The binder covers a patch of β-strands, neighbouring loops and a short helical turn on a 3-hydroxyacyl-[acyl-carrier-protein] dehydratase from Bacteroidota. It is an antibody Fv with a heavy chain (HC) and a light chain (LC), each numbered sequentially. Every structure and binding outcome here comes from computation, and none from experiment.

Target sequence: MKLNGDFYDLVASLPASAGVVYGFDVKLNPEHMIYKAHFPGYPVTPGVCLLQMAAELASIAENRLLEAHIVKNMKFTDVVSPERDTRLTFIFTSRVPVEGTGVKVQGEIIETGCPERVFSKFSLTLTDRNF

Starting binder: VH: EVQLLESGPGLVKPSQTLSLTCTVSGGSISTKYLSWSWIRQHPGKGLEWIGYIYSDGNTSYNPSLKSRVAMSVDTSKNQFSLTLSSVTAADTAVYYCARLDQLFLWFDIWGQGTLVTVSS VL: DIQMTQSPSSLSASVGDRVTIACRASQSIGNKLNWYQQKPGKAPKLLIYAANVLQSGVPSRFSGSGSGTDFTLTISSVRPEDFATYFCQQYLEEPFTFGQGTKVDIK

Folding the sequences together gives this model.
């Protein structure tokens, strides 16, 4: 499933900085049909969508088609409401190549412009999809 | 709501050390991905970045001022400070403290500014 | 150091006018440019980042454009609250540097 350009749009890539391997400013589409089907009177961003977004953004940064193979940890510390929280920043704090075709990434999802508000922390092993 | 407020003497004699403190309220100086900056505005001129400091004490200074500048942070008081040694009339300016978002490299919250005059 | 040059230094506009402000970098900075608004006696306020992305809460009459060395801030229809001085700032590299400012006055 591809969410980029449909469920969310990439607004900007972050500049390089200490402690951030790569990062992305994104805008959610609050009118997306996932919100209508999943939580039609009280929309909540599904955790599986946030996971897919992280994999897609990592794929952009790595210039590879990657998918989540192992979710070591994905902790959801706050709810992403599409009515209130449409601007998110995905921060990748480490990347380590793994033997074979994968990469281990760690990172977090925060409110854009408000880094004290953390929505999720994640640790994922991503692998190449078929070329 | 995060707010920043500069404090310190408004008049400094030439060759003395200028000393300013910025107090952060409504948020923590230790917030991840943030650093704390001093920026000055000379009379009738633009803005000059002086430097920034992280809550762990790591600094970066404008090379033009590096030999005279020191910054420090006191996390228990939620404050950070600037010293500028050997001042001259050329150091007369409005001094702002500002929050630097290290993810986006923007200065999103500024203090009101304090005028420092260097005069005999 | 990367020098930032703004033009004009000042301009006069009537309410409803389209205003454009130019910012030129001494070398290519890609899209690494922020715009600030400063009202008299107040600190600057961030308006635009990444050359063309509006900060949250900034009216849609503001827009930014350009890349490389030449950038423009546009106010499509000036309102009374827009009379201020505008600064560009590069963030490609330290030291961070600002333009000298453009003052927008009411006609």
């Amino acid at each position: 499933m591809k969410l980029n350009g449909d469920f969310y749009d990439l607004v900007a890539s972050l500049p390089a900085s200490a402690g951030v391997v790569y990062g992305f400013d994104v805008k959610l589409n609050p009118e997306h049909m996932i919100y209508k089907a999943h939580f039609p009177g009280y929309p909540v961003t599904p955790g599986v969508c946030l996971l897919q977004m992280a994999a897609e953004l990592a794929s952009i940064a790595e210039n590879r088609l990657l998918e989540a193979h192992i979710v070591k940890n994905m902790k959801f510390t706050d709810v992403v409401s599409p009515e209130r929280d449409t601007r998110l920043t995905f921060i990748f704090t480490s990347r380590v190549p793994v033997e074979g075709t994968g990469v281990k990434v760690q990172g977090e999802i925060i409110e854009t412009g408000c880094p004290e508000r953390v929505f999720s922390k994640f640790s994922l092993t991503l692998t190449d999809r078929n070329f | 709501e995060v707010q920043l407020l500069e404090s310190g003497p408004g008049l400094v004699k030439p060759s003395q050390t200028l000393s300013l403190t910025c107090t952060v309220s409504g948020g923590s100086i230790s917030t991840k991905y943030l650093s704390w900056s001093w920026i000055r505005q000379h009379p009738g001129k633009g803005l000059e970045w002086i430097g920034y400091i992280y809550s762990d004490g790591n600094t970066s200074y404008n090379p033009s001022l590096k030999s005279r500048v020191a910054m420090s942070v006191d996390t228990s008081k939620n404050q950070f400070s600037l010293t500028l040694s050997s001042v001259t009339a050329a150091d007369t300016a409005v001094y702002y403290c500002a929050r630097l978002d290290q993810l986006f490299l923007w200065f999103d919250i500024w203090g009101q500014g304090t005028l420092v005059t260097v005069s005999s | 150091d990367i020098q930032m040059t703004q033009s004009p230094s000042s301009l006069s506009a009537s309410v409803g006018d389209r205003v454009t402000i130019a910012c030129r970098a001494s070398q290519s900075i890609g899209n690494k440019l922020n715009w600030y608004q400063q009202k008299p006696g107040k600190a600057p306020k961030l308006l635009i980042y990444a050359a063309n992305v509006l900060q949250s809460g900034v009216p849609s009459r503001f827009s930014g454009s350009g890349s490389g060395t030449d950038f423009t801030l546009t106010i499509s229809s000036v309102r009374p609250e827009d009379f201020a001085t505008y600064f560009c700032q590069q963030y490609l590299e330290e030291p961070f540097t600002f333009g000298q400012g453009t003052k927008v006055d009411i006609k």

The target offers nonpolar side chains (Val11, Leu14, Pro15, Val20, Ile91, Pro115) alongside charged ones (Asp25, Arg87, Glu108, Glu116). CDR-H1 lies over Glu108 and Pro115, CDR-H3 covers Leu14, and the LC reaches Val11, Pro15, Asp25 and Arg87. Binder residues always carry HC or LC, and unprefixed residues are the target's. Each round mutates the template, the best design so far.

## Round 1: LC 91

Is LC p.Tyr91Met an improvement or a regression in binding?

Prediction: A regression. LC Tyr91, in CDR-L3, rests against Pro15, whereas methionine only grazes it. Aromatic rings pair well with proline, and this flexible chain seems a poor substitute. The template stays.

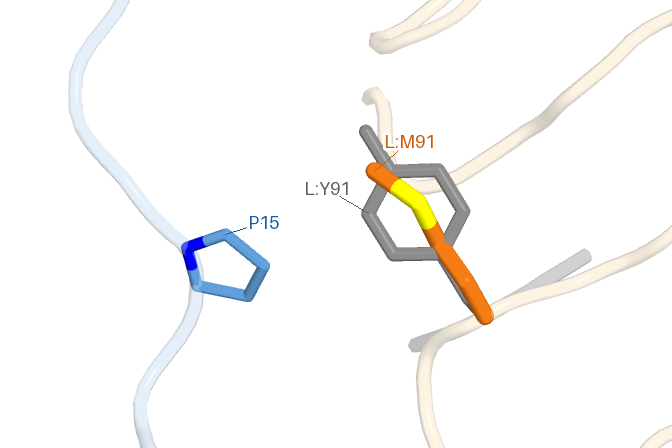
LC p.Tyr91Met beside Pro15, with the old side chain in gray, the new one in orange and target residues in blue. Dashes in these pictures mark polar contacts in a single prediction; the text goes by what most predictions agree on, which may be fewer bonds.

## Round 2: HC 34

Does HC p.Leu34Val make a weaker or stronger partner for the target?

Prediction: Weaker, it appears. HC Leu34, in CDR-H1, sits against Pro115. Valine is also nonpolar but one carbon shorter, and it hardly reaches the proline, so lost packing is the likely cost. Leucine stays.

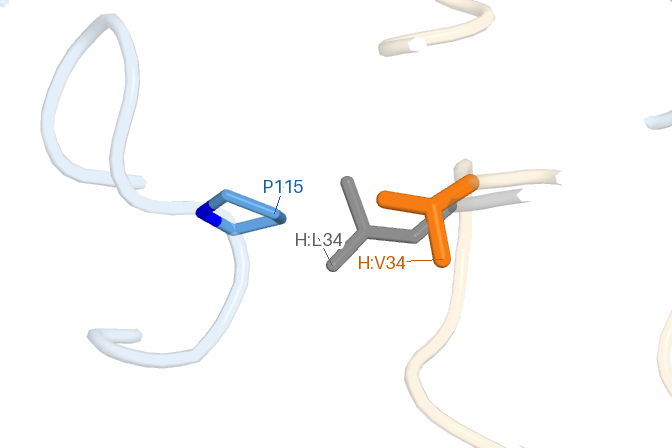
HC p.Leu34Val beside Pro115.

## Round 3: HC 32 and 101

Does HC p.Lys32Thr + HC p.Asp101His make this a better binder?

Prediction: No, a far worse one. In the template, HC Lys32 in CDR-H1 forms a salt bridge with Glu108, while HC Asp101 in CDR-H3 skims Gly113. The variant cannot be placed reliably on the target. Short, neutral threonine cannot make that bridge, which is a plausible cause, though the histidine may contribute. Both are dropped.

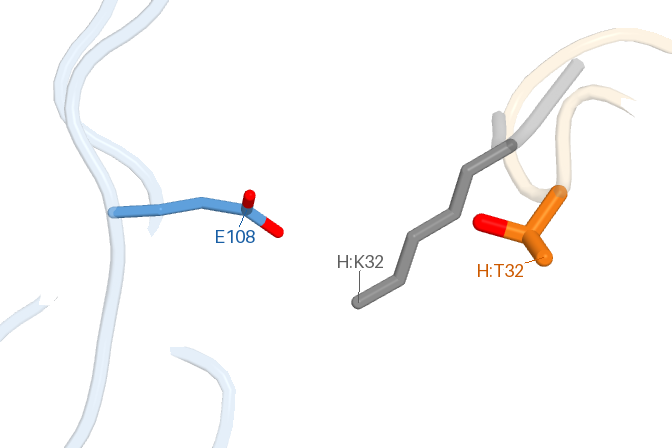
HC p.Lys32Thr near Glu108, with the variant laid onto the template's pose.

## Round 4: HC 102 and LC 53

Could HC p.Gln102Thr + LC p.Val53Thr weaken the interaction?

Prediction: Yes, it likely weakens it greatly. HC Gln102 in CDR-H3 brushes Ser17, and LC Val53 in CDR-L2 nestles against Val11. With both replaced, the binding geometry becomes uncertain. Threonine keeps valine's shape but brings a hydroxyl to a nonpolar contact, while the other mutation could disturb CDR-H3. Their effects cannot be separated, and neither is kept.

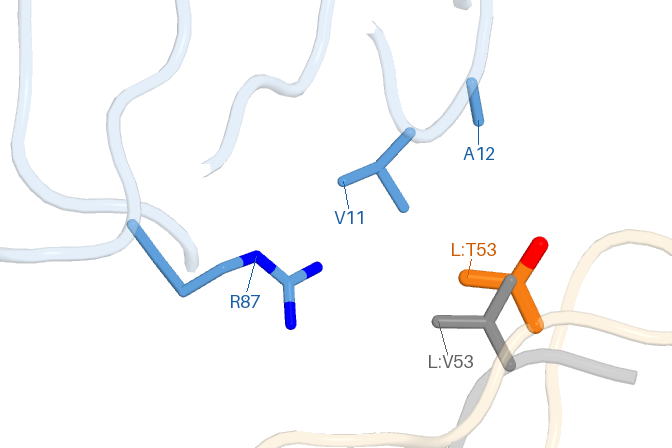
LC p.Val53Thr with Val11, Ala12 and Arg87.

## Round 5: HC 103

Would HC p.Leu103Ile be worth keeping for binding?

Prediction: No, binding declines sharply. HC Leu103, in CDR-H3, fits against Leu14 and Ile91, but the isoleucine variant has no dependable placement. The two residues match in size and nearly in hydrophobicity, so shape is the likely issue: isoleucine branches closer to the backbone, which may spoil the fit or the loop conformation.

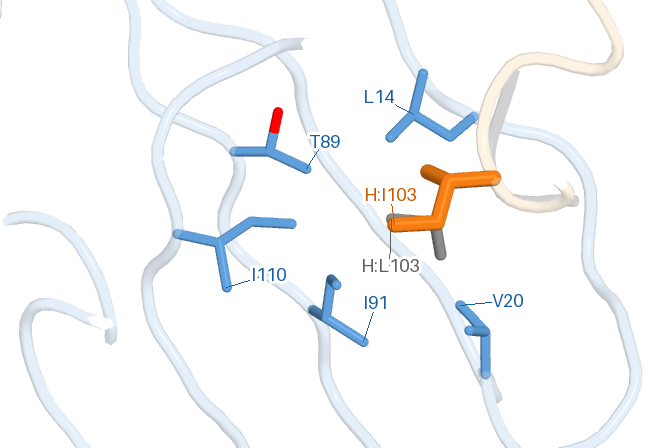
HC p.Leu103Ile among Leu14, Val20, Thr89, Ile91 and Ile110.

## Round 6: HC 103 and 104

Should HC p.Leu103Asn + HC p.Phe104Asp be considered a gain-of-binding variant?

Prediction: No, it loses a great deal of binding. HC Leu103 covers Leu14 and Ile91, and its neighbour HC Phe104 lies against Leu14, Asp25, Thr89 and Thr112. No trustworthy complex emerges for the variant. Two polar residues probably cover this largely nonpolar patch badly, and the new aspartate may repel Asp25. The pair is discarded.

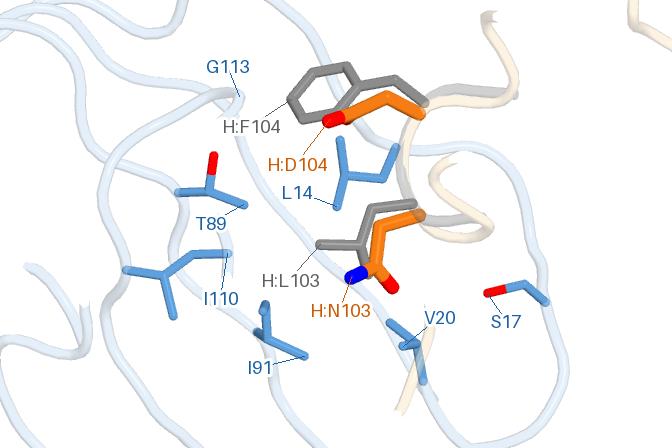
HC p.Leu103Asn + HC p.Phe104Asp near Leu14, Thr89, Ile91 and Ile110, with the variant laid onto the template's pose.

## Round 7: HC 56 and LC 55

For binding, is HC p.Asp56Ser + LC p.Gln55Lys a step forward or back?

Prediction: A step forward. These positions, in CDR-H2 and CDR-L2, make no sustained contact with the target before or after, so contacts do not explain the gain. The added net positive charge or a shift in loop preferences could matter, but neither mutation can be credited alone. Both enter the template.

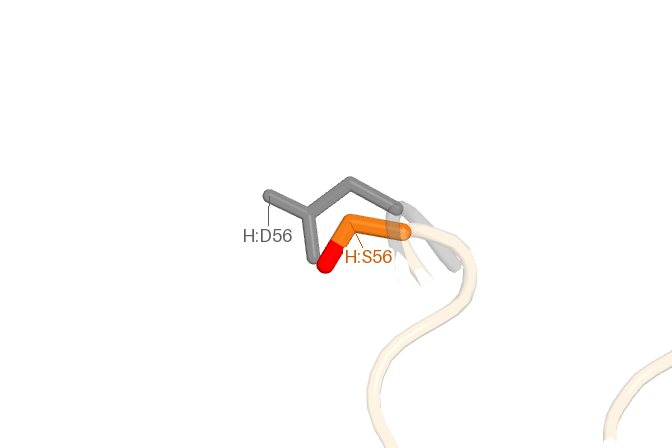
HC p.Asp56Ser, with no target residue close enough to be drawn.

## Round 8: HC 54 and LC 32

Is the HC p.Tyr54Glu + LC p.Lys32Glu variant a weaker or stronger partner?

Prediction: Stronger, it appears. HC 54, in CDR-H2, has no lasting target contact as either residue, and LC 32, in CDR-L1, only grazes Pro15 in both forms. Again the contacts offer no explanation. This pair makes the binder more negative, the opposite of round 7, which argues against a simple net-charge rule. Both join the template.

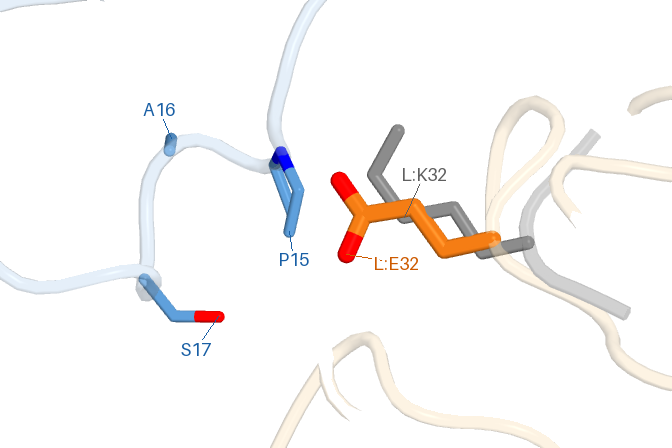
LC p.Lys32Glu near Pro15, Ala16 and Ser17.

## Round 9: HC 33 and 99

Does HC p.Tyr33Arg + HC p.Arg99Gln yield a better binder?

Prediction: No, a much worse one. HC Tyr33, in CDR-H1, lies against Ile91, Glu108 and Pro115 and hydrogen-bonds to Glu108. HC Arg99, in CDR-H3, lightly touches Gly113 and Glu116. The variant's position on the target is unresolved. Arginine might pair with Glu108, but it would probably replace the ring's packing poorly. Losing the charge at HC 99 could also hurt. The template is unchanged.

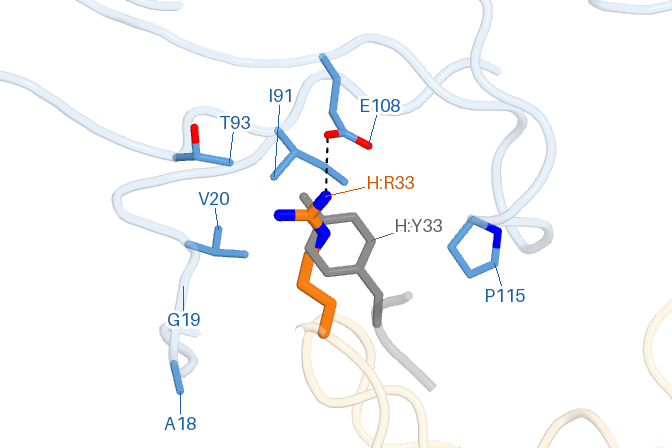
HC p.Tyr33Arg among Val20, Ile91, Glu108 and Pro115.

## Round 10: LC 53

Could LC p.Val53Leu weaken the interaction?

Prediction: Yes, it likely does. LC Val53 sits snugly against Val11, whereas the larger leucine makes only glancing contact with Val11 and Ala12. Extra hydrophobic bulk gives no extra packing here, suggesting that valine's compact shape suits the spot. Valine stays.

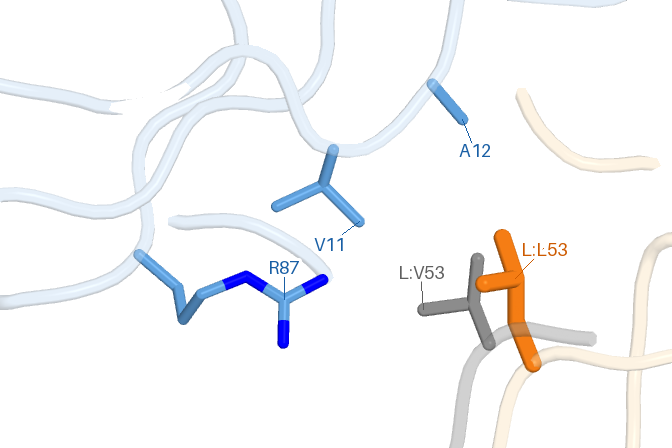
LC p.Val53Leu with Val11, Ala12 and Arg87.

## Round 11: HC 99 and 103

If HC p.Arg99Tyr + HC p.Leu103Tyr were adopted, would binding benefit?

Prediction: No, binding falls steeply. HC Arg99 skims Gly113 and Glu116, and HC Leu103 fits against Leu14 and Ile91. With tyrosine at both, no arrangement is convincing. A bulky ring at HC 103 may not fit a site that seems sensitive even to isoleucine, although the HC 99 mutation could share the blame. Neither is kept.

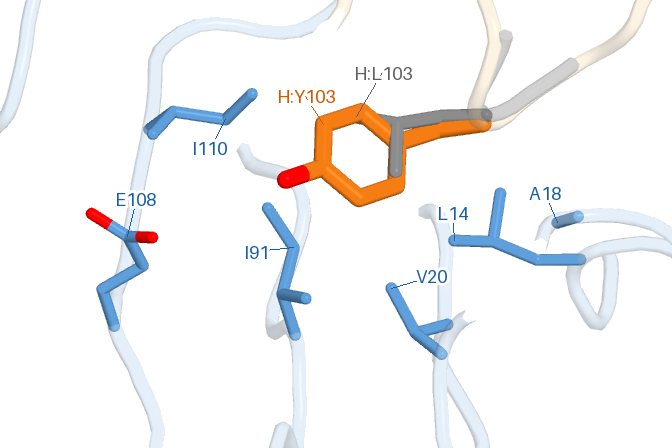
HC p.Leu103Tyr near Leu14, Val20, Ile91 and Ile110, with the variant laid onto the template's pose.

## Round 12: HC 33 and LC 91

Does HC p.Tyr33His + LC p.Tyr91Ser count as a gain-of-binding variant?

Prediction: No, it loses binding heavily. The template's tyrosines engage separate sites, HC 33 at Ile91, Glu108 and Pro115, and LC 91 at Pro15. Without them, the docking is unreliable. Histidine may be too short to reproduce tyrosine's packing and its hydrogen bond to Glu108, and serine offers Pro15 little surface. The loss cannot be apportioned, and both tyrosines stay.

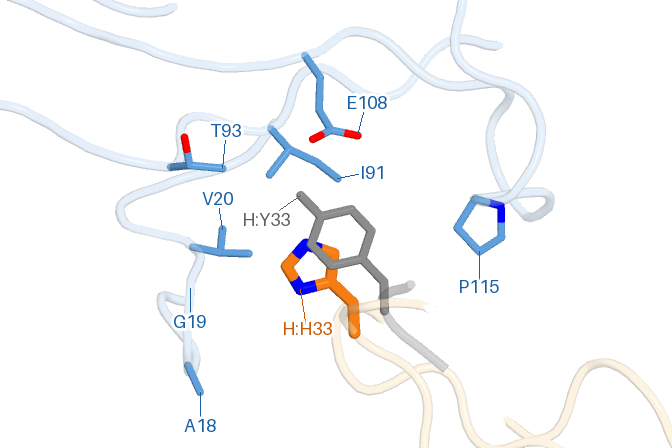
HC p.Tyr33His among Val20, Ile91, Glu108 and Pro115.

## Round 13: HC 31 and 32

Is HC p.Thr31Leu + HC p.Lys32Arg an improvement or a regression in binding?

Prediction: Neither; it performs on par. HC Thr31, in CDR-H1, leans on Pro115 and Glu116, while leucine retains only Glu116. Arginine preserves the salt bridge from HC 32 to Glu108. Together with round 3, this suggests that a long, positive side chain is what suits HC 32. The template stands.

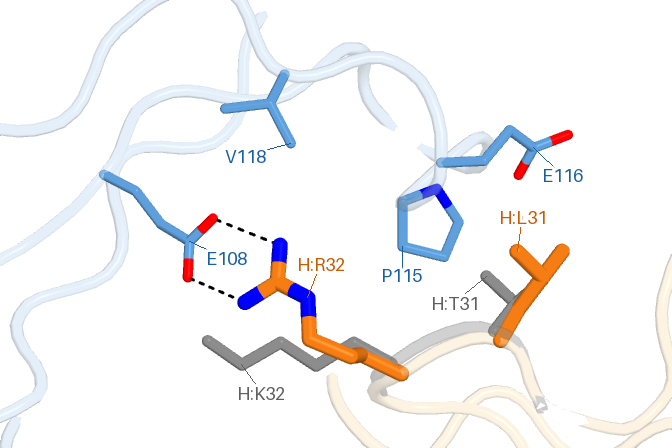
HC p.Thr31Leu + HC p.Lys32Arg with Glu108, Pro115 and Glu116.

## Round 14: HC 108 and LC 91

Does HC p.Asp108Tyr + LC p.Tyr91Thr give a weaker or stronger partner?

Prediction: Apparently neither. HC 108, in CDR-H3, loses its faint touch on Gly113, and HC Trp106 now settles against that glycine. LC Thr91 merely brushes Pro15 and Ser17, where tyrosine lay firmly against Pro15. The ring is therefore dispensable in this combination, perhaps because the new tryptophan contact compensates. The pair is not adopted.

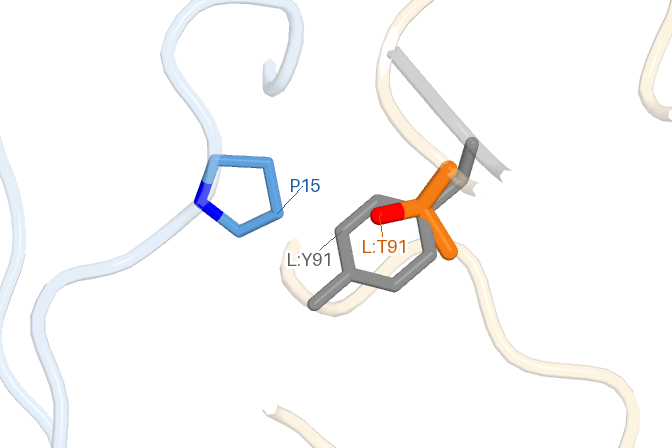
LC p.Tyr91Thr beside Pro15.

## Round 15: HC 108

Does HC p.Asp108Tyr alone make this a better binder?

Prediction: No, it is about the same. Aspartate only skims Gly113, and tyrosine makes no persistent contact, so little is at stake at the interface. Since this mutation is neutral by itself, the threonine at LC 91 in round 14 also seems to cost little in that setting. The template stays.

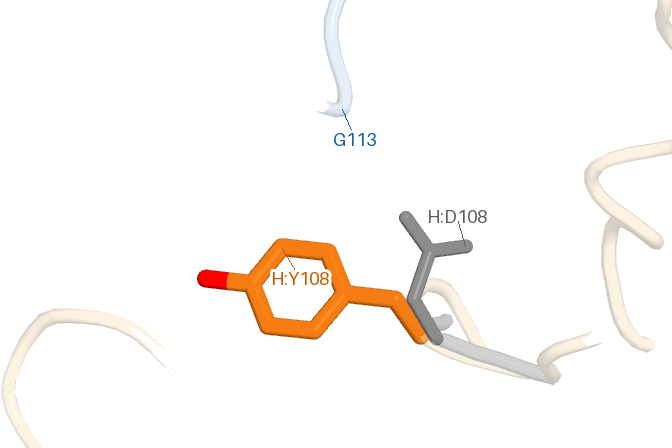
HC p.Asp108Tyr near Gly113.

## Round 16: HC 104

Could HC p.Phe104His weaken the interaction?

Prediction: Unlikely; it should strengthen it. HC Phe104 lies against Leu14, Asp25, Thr89 and Thr112. Histidine gives up the threonine contacts but stays against Leu14 and Asp25 and adds a hydrogen bond to Asp25. Nearby, Arg87 loses its hydrogen bond with LC Tyr49 and gains one with the LC Leu54 backbone.

The site is part nonpolar and part acidic, so the gain plausibly comes from a ring that can also donate a hydrogen bond. The aspartate of round 6 offers neither feature. Histidine enters the template.

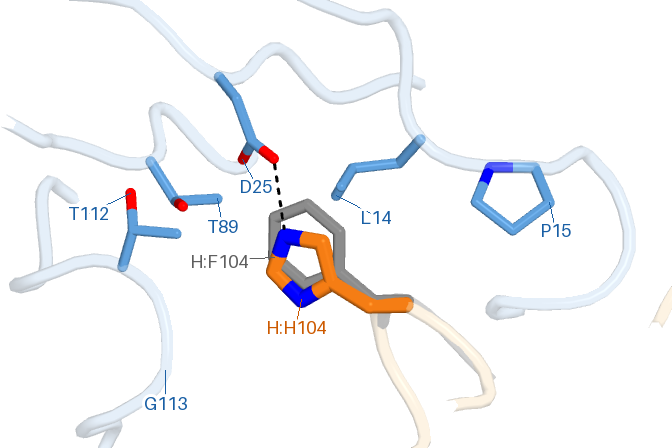
HC p.Phe104His with Leu14, Asp25, Thr89 and Thr112.

## Round 17: LC 54 and 91

Would LC p.Leu54Asn + LC p.Tyr91Gly be worth keeping for binding?

Prediction: No, binding declines. LC 54, in CDR-L2, keeps its hydrogen bond to Arg87, which uses the backbone and so needs no particular side chain. Glycine at LC 91 leaves Pro15 and just grazes Ser17, while LC Glu32 now rests against Pro15. Lost packing or a floppier CDR-L3 may be responsible, but the asparagine cannot be excluded. Both are dropped.

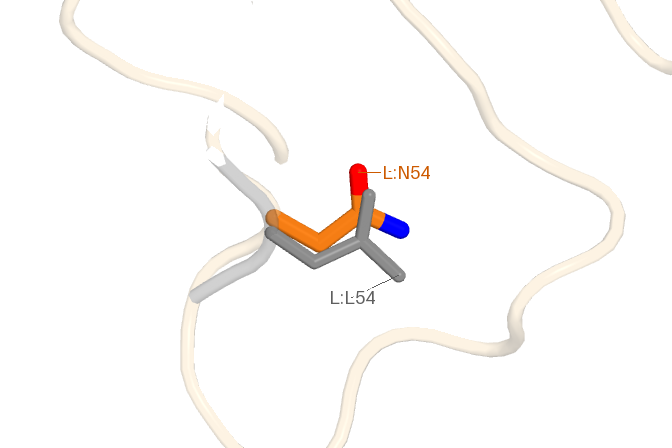
LC p.Leu54Asn, with no target residue close enough to be drawn.

## What this target wants

The best design is the template from round 16, carrying HC p.Tyr54Glu + HC p.Asp56Ser + HC p.Phe104His + LC p.Lys32Glu + LC p.Gln55Lys. It is predicted to bind far better than the starting design, with a confidently modelled interface.

Final binder: VH: EVQLLESGPGLVKPSQTLSLTCTVSGGSISTKYLSWSWIRQHPGKGLEWIGYIESSGNTSYNPSLKSRVAMSVDTSKNQFSLTLSSVTAADTAVYYCARLDQLHLWFDIWGQGTLVTVSS VL: DIQMTQSPSSLSASVGDRVTIACRASQSIGNELNWYQQKPGKAPKLLIYAANVLKSGVPSRFSGSGSGTDFTLTISSVRPEDFATYFCQQYLEEPFTFGQGTKVDIK

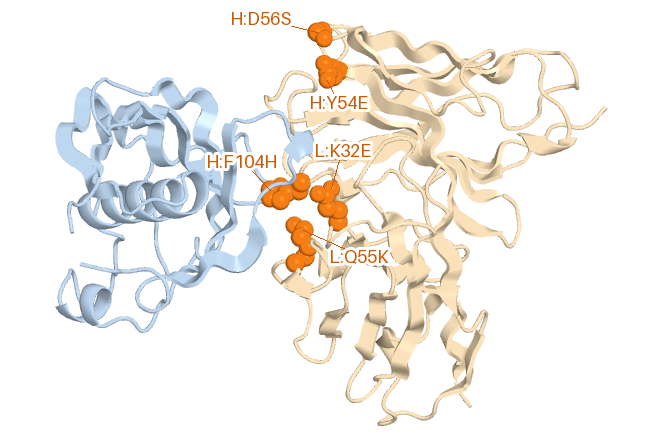
The final complex, with the target in pale blue, the binder in pale orange and side chains that differ from the start as orange spheres.

In CDR-H1, the predictions favor lysine or arginine at HC 32 to pair with Glu108, tyrosine at HC 33 to span Ile91, Glu108 and Pro115, and leucine at HC 34 to reach Pro115. In CDR-H3, they favor leucine at HC 103 against Leu14 and Ile91, and histidine at HC 104 to cover Leu14 while hydrogen-bonding to Asp25. The final model also has HC Arg99 bonding to the Gly113 backbone and HC Leu105 against Pro15 and Ser17.

On the LC, they favor compact valine at position 53 against Val11, and tyrosine at 91 against Pro15, although threonine is tolerated in one combination. Framework residue LC Tyr49 bonds to Asp25, and the LC Leu54 backbone to Arg87. The four peripheral mutations from rounds 7 and 8 are favored as pairs, for reasons the contacts do not reveal.

The predictions argue against assuming that similar hydrophobic residues are interchangeable, since single swaps at HC 34, HC 103 and LC 53 all lower expected binding. They also discourage removing the positive charge at HC 32, replacing HC Tyr33 or HC Arg99, or putting an acid at HC 104, though that evidence comes only from paired mutations.